# A nanobody loop along a strand of a BrnT family toxin

A histidine on a β-strand marked the binding site on this BrnT family toxin from Coriobacteriia, its polar ring following a run of hydrophobic residues. A nanobody directed at this site was changed one mutation at a time, and each mutant was compared with the template, meaning the best design so far. All structures and binding effects, however plausible, were computed rather than measured.

Target sequence: MRFERDSAKSEGNMRKRKVSFEESIEIWDDPDLMVVHAKRKGEKRLMAIGRTYTMLLSVVHTEGGEETIRVISARRATERERKSHKRNAHR

Starting nanobody: QVQLVESGGGSVQAGGSLRLSCAASGSISRFNSLAWFRQAPGKGREGVAVISSGTFYADAVKGRFTISQDNAKNTLYLQMNSLKPEDTAMYYCAAGKATILDAEAIDPLLFNYWGQGTQVTVSS

Modelled complex:
């Protein structure tokens, strides 16, 4: 599995939310990763909720081509998302 | 490290039934998602049914297909009833670590292990 991201958008996301897209891809190694649709019509987008070494993130992404994930945005998880991820981890 | 092997495919007339099996060489209970995908000629691989946070089906197969698992036998099943010519495809078993929360989040990229597939052909 490969990851794509726009470097300018990653830098903008880092300035705005203190999360780089490069760090955000670590969540795909989280054994408790959760994925749900992101409620976008037209282009299909998904939201992945998972841990990096330091943070729990919510990452909006889409299919970037064959076997590729394109990161669109990343932010720290909300309290509701943290509780959901904690429940999943206890499974 | 885990091998998945599908069986039970074949040719059937429309309205018929088939039951697909997927035998695993290791424990399937360690995966948070177990699924069937299918691929028709000239099309992409699409999700058919998933067991994860719940059980989810593609709209095209709801009410006709049933996914189930038997952890003691390390086997995933797909019961396919009321088959239609548009169900003709290569069917793949898949397993992944991610937890899938709804049908729209079924994505081949979330699955780490794949079988080689079994052909299902439905004639009119």

In the starting model, the nanobody engaged the toxin mainly through residues 98 to 110 of CDR3, its third binding loop. Binder Thr99 and Leu101 paired their backbones with target Leu33 and Val35, while binder Asp102 met the histidine, His37. From CDR1, binder Asn32 hydrogen-bonded to the backbone of target Pro31.

## The strand leading to target His37

Predicted binding by the D102E mutant trailed far behind that of the template. Binder Asp102 had rested against target Val36 and His37, hydrogen-bonding to both the backbone and the ring of the histidine. With glutamate, no reliable binding arrangement emerged. Since the charge was unchanged, the extra methylene probably spoiled a close geometric fit.

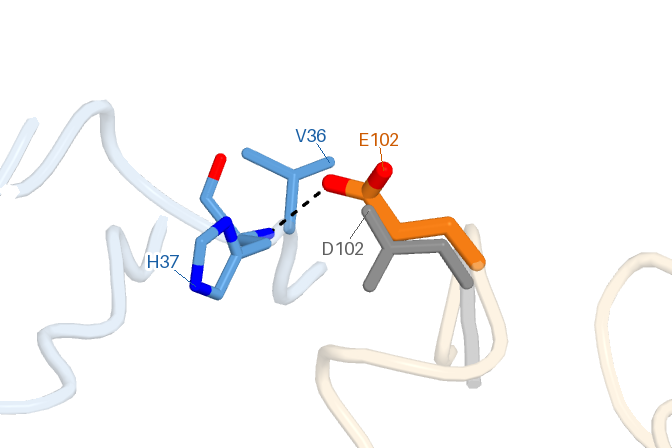
D102E beside target Val36 and His37, with the old side chain in gray, the new one in orange and target residues in blue. These views use one predicted model apiece and draw its polar contacts as dashes; the text follows the consensus of the predictions, so the two can differ.

In mutant L101I, modelled binding was greatly diminished. Binder Leu101 had lain across target Met34, Val35 and Val36, but the mutant could not be placed with confidence. Isoleucine branches closer to the backbone than leucine does, which may have made it an awkward shape for this surface.

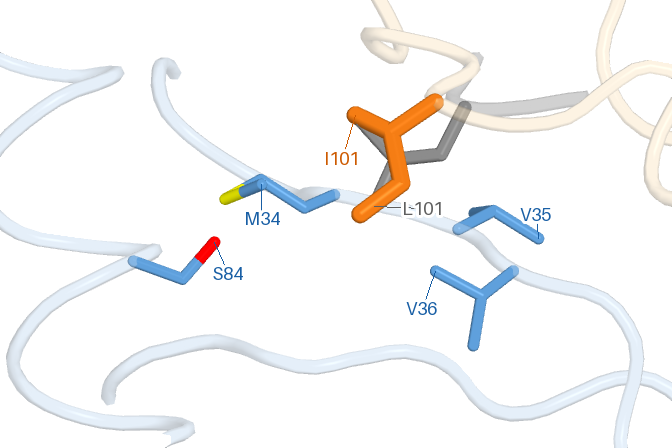
L101I with target Met34, Val35, Val36 and Ser84.

## The central and later stretches of CDR3

The binder with L109E was expected to bind far less avidly than the template. Binder Leu109 had leaned on target Glu67, and the mutant found no dependable orientation. Placing a carboxylate near target Glu67 and Glu63 plausibly introduced repulsion.

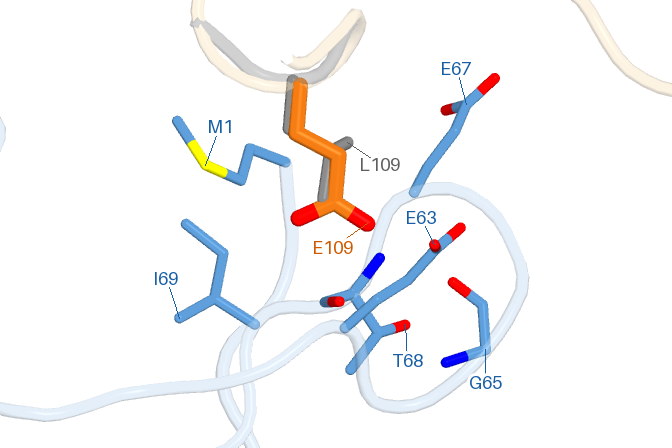
L109E, overlaid on the template's pose, with target Met1, Glu63, Glu67 and Ile69.

Once L110K was made, the computed interaction was severely undermined. Binder Leu110 had made hydrophobic contact with target Val35, whereas the mutant's placement was uncertain. A charged amine is costly to remove from water, and valine presumably offered nothing in return.

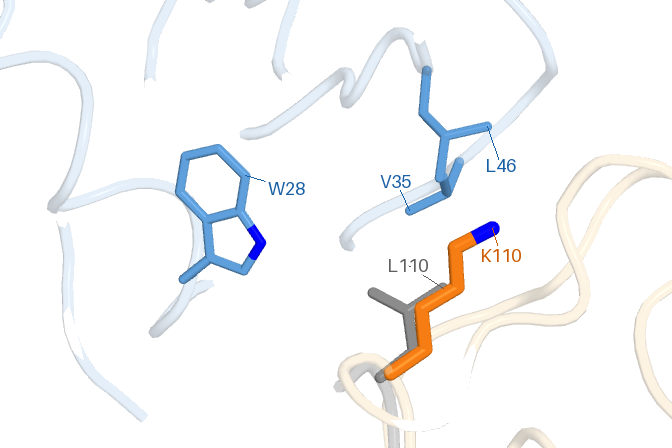
L110K with target Trp28, Val35 and Leu46.

Predicted binding by the E104F mutant fell short of the template's. Like binder Glu104, phenylalanine touched target His37 and hydrogen-bonded through its backbone to target Lys44. It also reached target Arg40, but that added contact may not have repaid the loss of negative charge among basic neighbours.

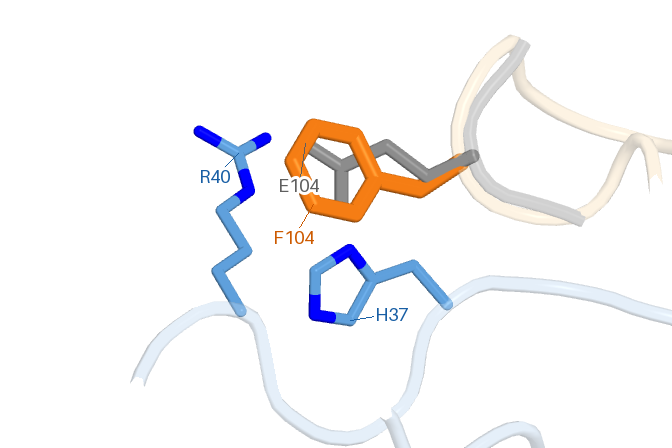
E104F with target His37 and Arg40.

In mutant I106D, modelled binding dropped sharply. Binder Ile106 had contributed only a hydrogen bond from its backbone to target Lys44, which aspartate could in principle also make. Yet no convincing complex formed, a result the contacts did not explain. The starting design remained the template.

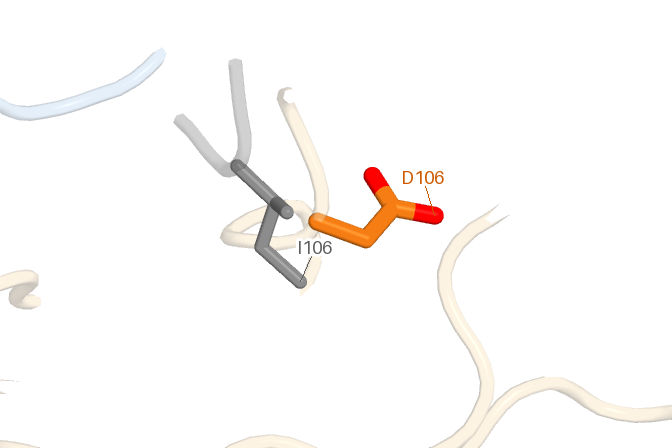
I106D, with no target residue near enough to be drawn.

The binder with P108R was predicted to bind more avidly than the template. Binder Pro108 had made no lasting contact, whereas arginine formed salt bridges with target Glu63 and Glu67. Its long, positively charged side chain appeared well suited to this acidic patch, although removing proline could also have relaxed the loop. This mutant became the template.

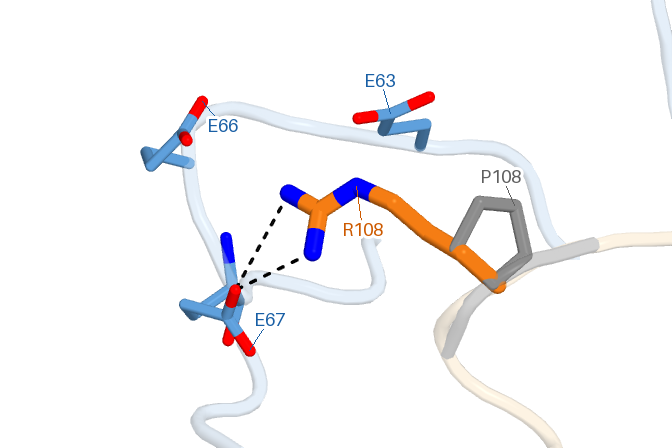
P108R with target Glu63, Glu66 and Glu67.

Once I106M was added, the computed interaction was strengthened. The hydrogen bond from the binder's backbone to target Lys44 disappeared, and methionine made no persistent contact, so the interface offered no explanation. An effect on the loop's own shape was one possibility. The template now carried P108R+I106M.

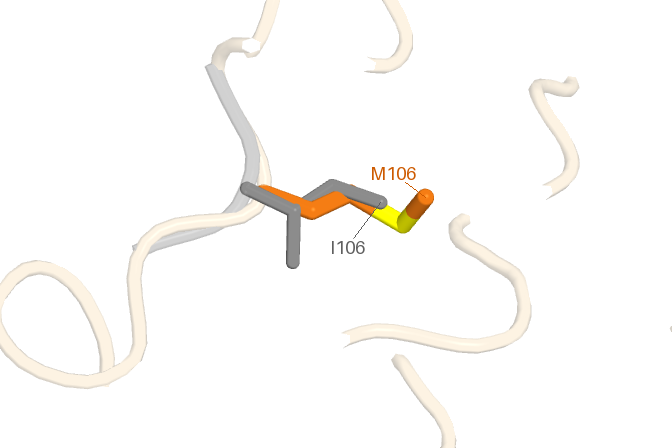
I106M, with no target residue within drawing distance.

## Around target Val35, Val36 and His37

Predicted binding by the D102N mutant lagged far behind that of the new template. Asparagine still touched target His37 and bonded to its backbone, but lost aspartate's hydrogen bond to the ring and its contact with target Val36. The two side chains are nearly equal in size, which suggested that the carboxylate itself mattered.

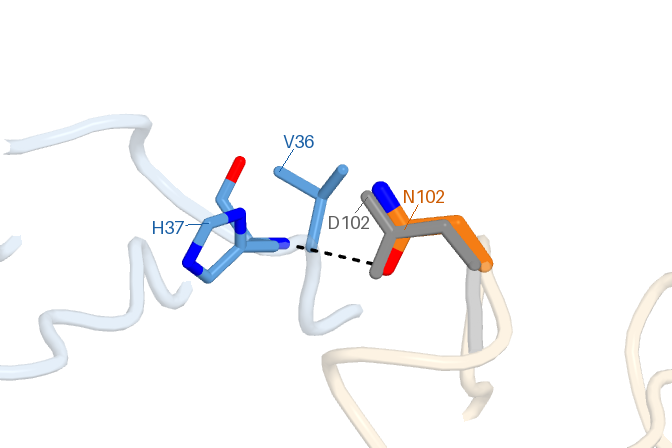
D102N with target Val36 and His37.

In mutant E104S, modelled binding was much reduced. Serine kept both the contact with target His37 and the backbone hydrogen bond to target Lys44, so the contacts did not account for the drop. Serine and phenylalanine had each removed a negative charge, however, hinting at a longer-range attraction to target Arg40 and Lys44.

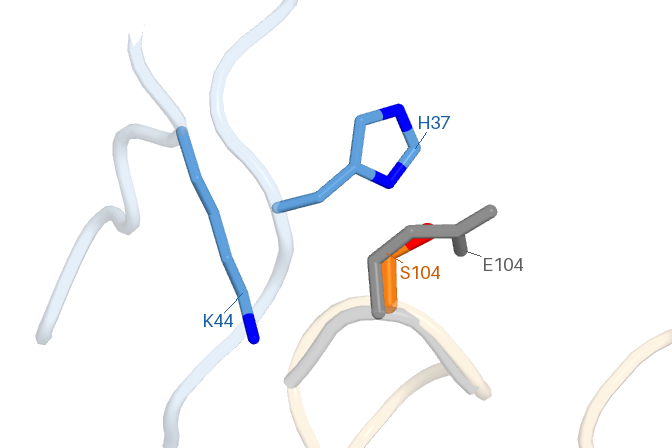
E104S with target His37 and Lys44.

The binder with L101F was expected to bind much less avidly than the template, in which Leu101 lay against target Val35 and Val36. Phenylalanine preserved the backbone pairing but traded packing against Val35 for target Met34. Binder Thr99 lost its own contact with Met34, while binder Glu104 gained a hydrogen bond to target His37. The bulky ring seemed to have disturbed the fit along the strand.

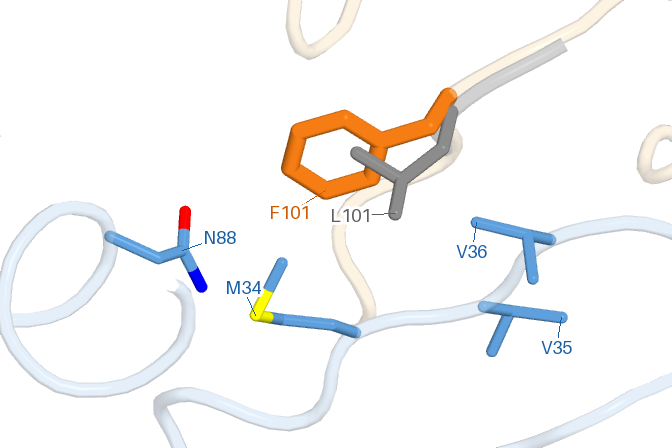
L101F with target Met34, Val35, Val36 and Asn88.

Once L101Q was made, the predicted interaction was greatly weakened. Glutamine retained leucine's backbone pairing and its contacts with target Val35 and Val36, and also touched target Met34. A polar amide was probably a poor partner for that nonpolar surface. Together, the replacements at this position suggested that both leucine's shape and its hydrophobicity counted.

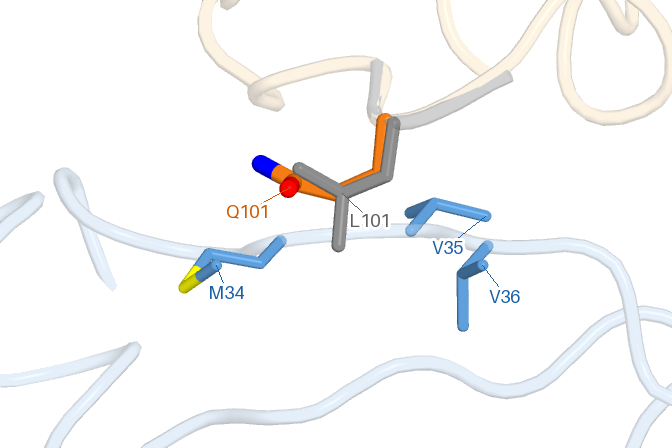
L101Q with target Met34, Val35 and Val36.

Computed binding by the D102T mutant fell far below the template's. Threonine still touched and hydrogen-bonded to target His37, but gave up the bond to its backbone and the contact with target Val36. A neutral hydroxyl apparently could not stand in for aspartate's forked carboxylate.

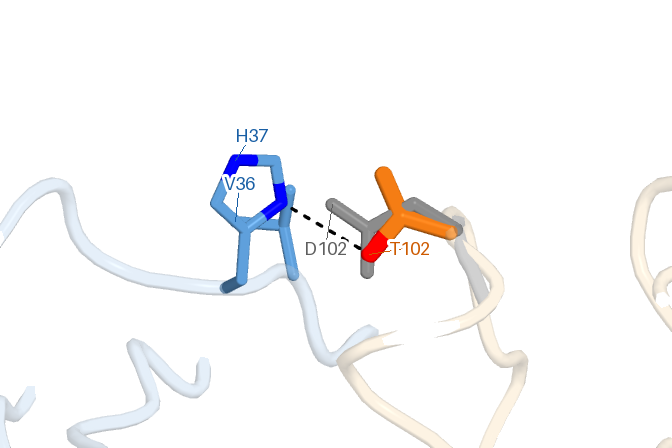
D102T with target Val36 and His37.

In mutant D102S, predicted binding was steeply diminished. Of aspartate's contacts, serine kept only the hydrogen bond to the backbone of target His37. Across the series, aspartate alone seemed to combine the charge and reach needed to engage ring and backbone together.

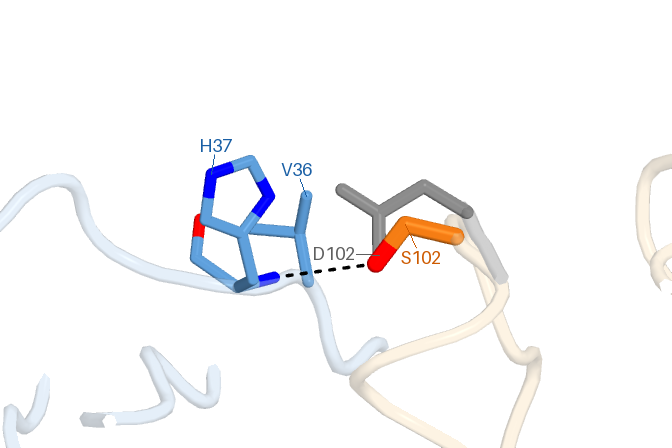
D102S with target Val36 and His37.

The binder with L110V was expected to hold the target far less tightly than the template. Valine lost leucine's contact with target Val35 and met target Met1 and Glu67 instead. Binder Arg108 lost its salt bridges to target Glu63 and Glu67, and binder Leu109 no longer touched Glu67. Leu110 therefore appeared to be a hydrophobic anchor that positioned its neighbours. The template remained P108R+I106M.

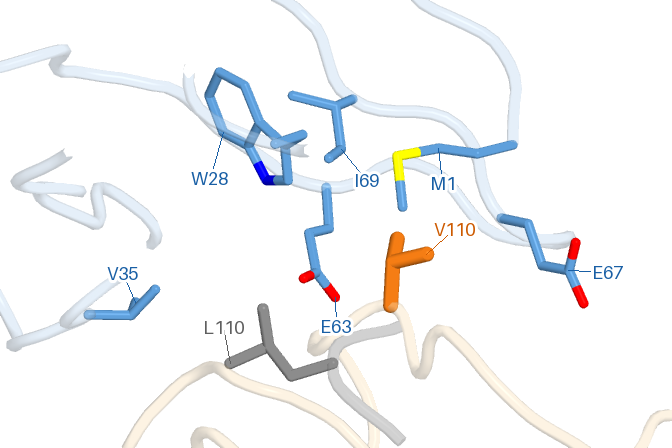
L110V with target Met1, Trp28, Val35, Glu63, Glu67 and Ile69.

## Target Leu33 and the neighbouring helices

Once T99S was made, the modelled interaction was undermined. Serine kept the backbone pairing with target Leu33 and Val35, the contact with target Met34 and the hydrogen bond to target Asn88. It no longer packed against Asn88, suggesting that threonine's methyl group helped it fit beside that helix.

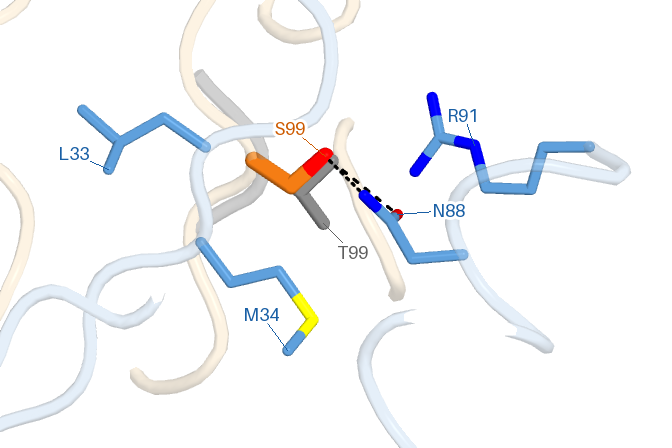
T99S with target Leu33, Met34, Asn88 and Arg91.

Predicted binding by the T99M mutant trailed that of the template. Methionine kept threonine's backbone pairing and packing and extended to target Arg91, but lost the hydrogen bond to target Asn88. Binder Asn32 also lost its bond to the backbone of target Pro31. The extra reach apparently did not compensate, and Thr99 was retained.

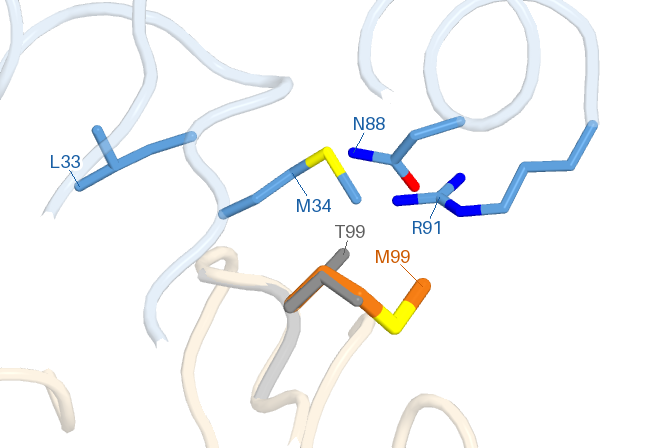
T99M with target Leu33, Met34, Asn88 and Arg91.

The binder with A98Y was predicted to bind more avidly than the template. Binder Ala98 had touched only target Leu33. Tyrosine kept that contact, settled against target Trp28 and hydrogen-bonded to its backbone. An aromatic ring tipped with a hydroxyl plausibly suited a nonpolar surface with a backbone partner at its edge, and the mutation was kept.

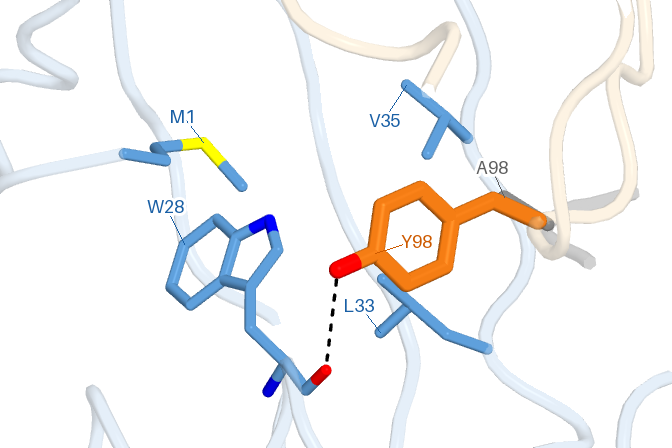
A98Y with target Met1, Trp28, Leu33 and Val35.

## The interface as a whole

The best design overall carried A98Y+I106M+P108R. Its interface was modelled with confidence, and its predicted binding far surpassed that of the starting nanobody.

Final nanobody: QVQLVESGGGSVQAGGSLRLSCAASGSISRFNSLAWFRQAPGKGREGVAVISSGTFYADAVKGRFTISQDNAKNTLYLQMNSLKPEDTAMYYCAAGKYTILDAEAMDRLLFNYWGQGTQVTVSS

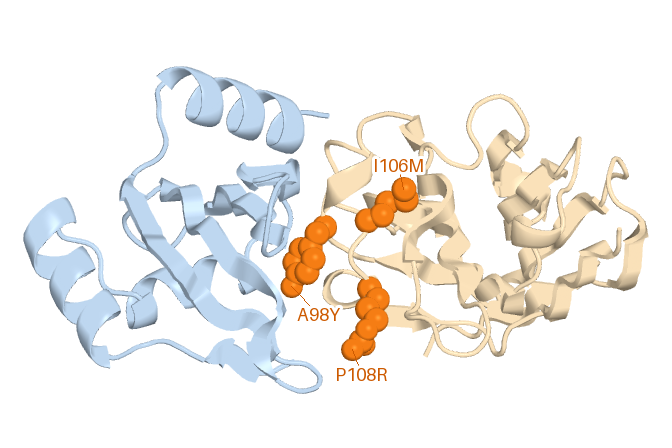
The final complex, with the target in pale blue, the binder in pale orange and the A98Y+I106M+P108R side chains as orange spheres.

The predictions favored a CDR3 that paired its backbone with target Leu33 and Val35 and carried closely fitted side chains. At binder position 99, that meant threonine, able both to pack against and to hydrogen-bond to target Asn88. It also meant leucine at 101 and 110 around target Val35, aspartate at 102 for target His37, and glutamate at 104 near the target's basic residues.

Around that core, the models preferred tyrosine at binder position 98 to reach target Trp28, and arginine at 108 to meet target Glu63 and Glu67. They also preferred methionine at 106, for reasons that remained unclear.

The predictions argued against negative charge at binder positions 106 and 109, loss of charge at 102 and 104, a charged or shorter side chain at 110, and a polar or aromatic one at 101. Even conservative swaps in the core, such as D102E, L101I and T99S, lowered predicted binding.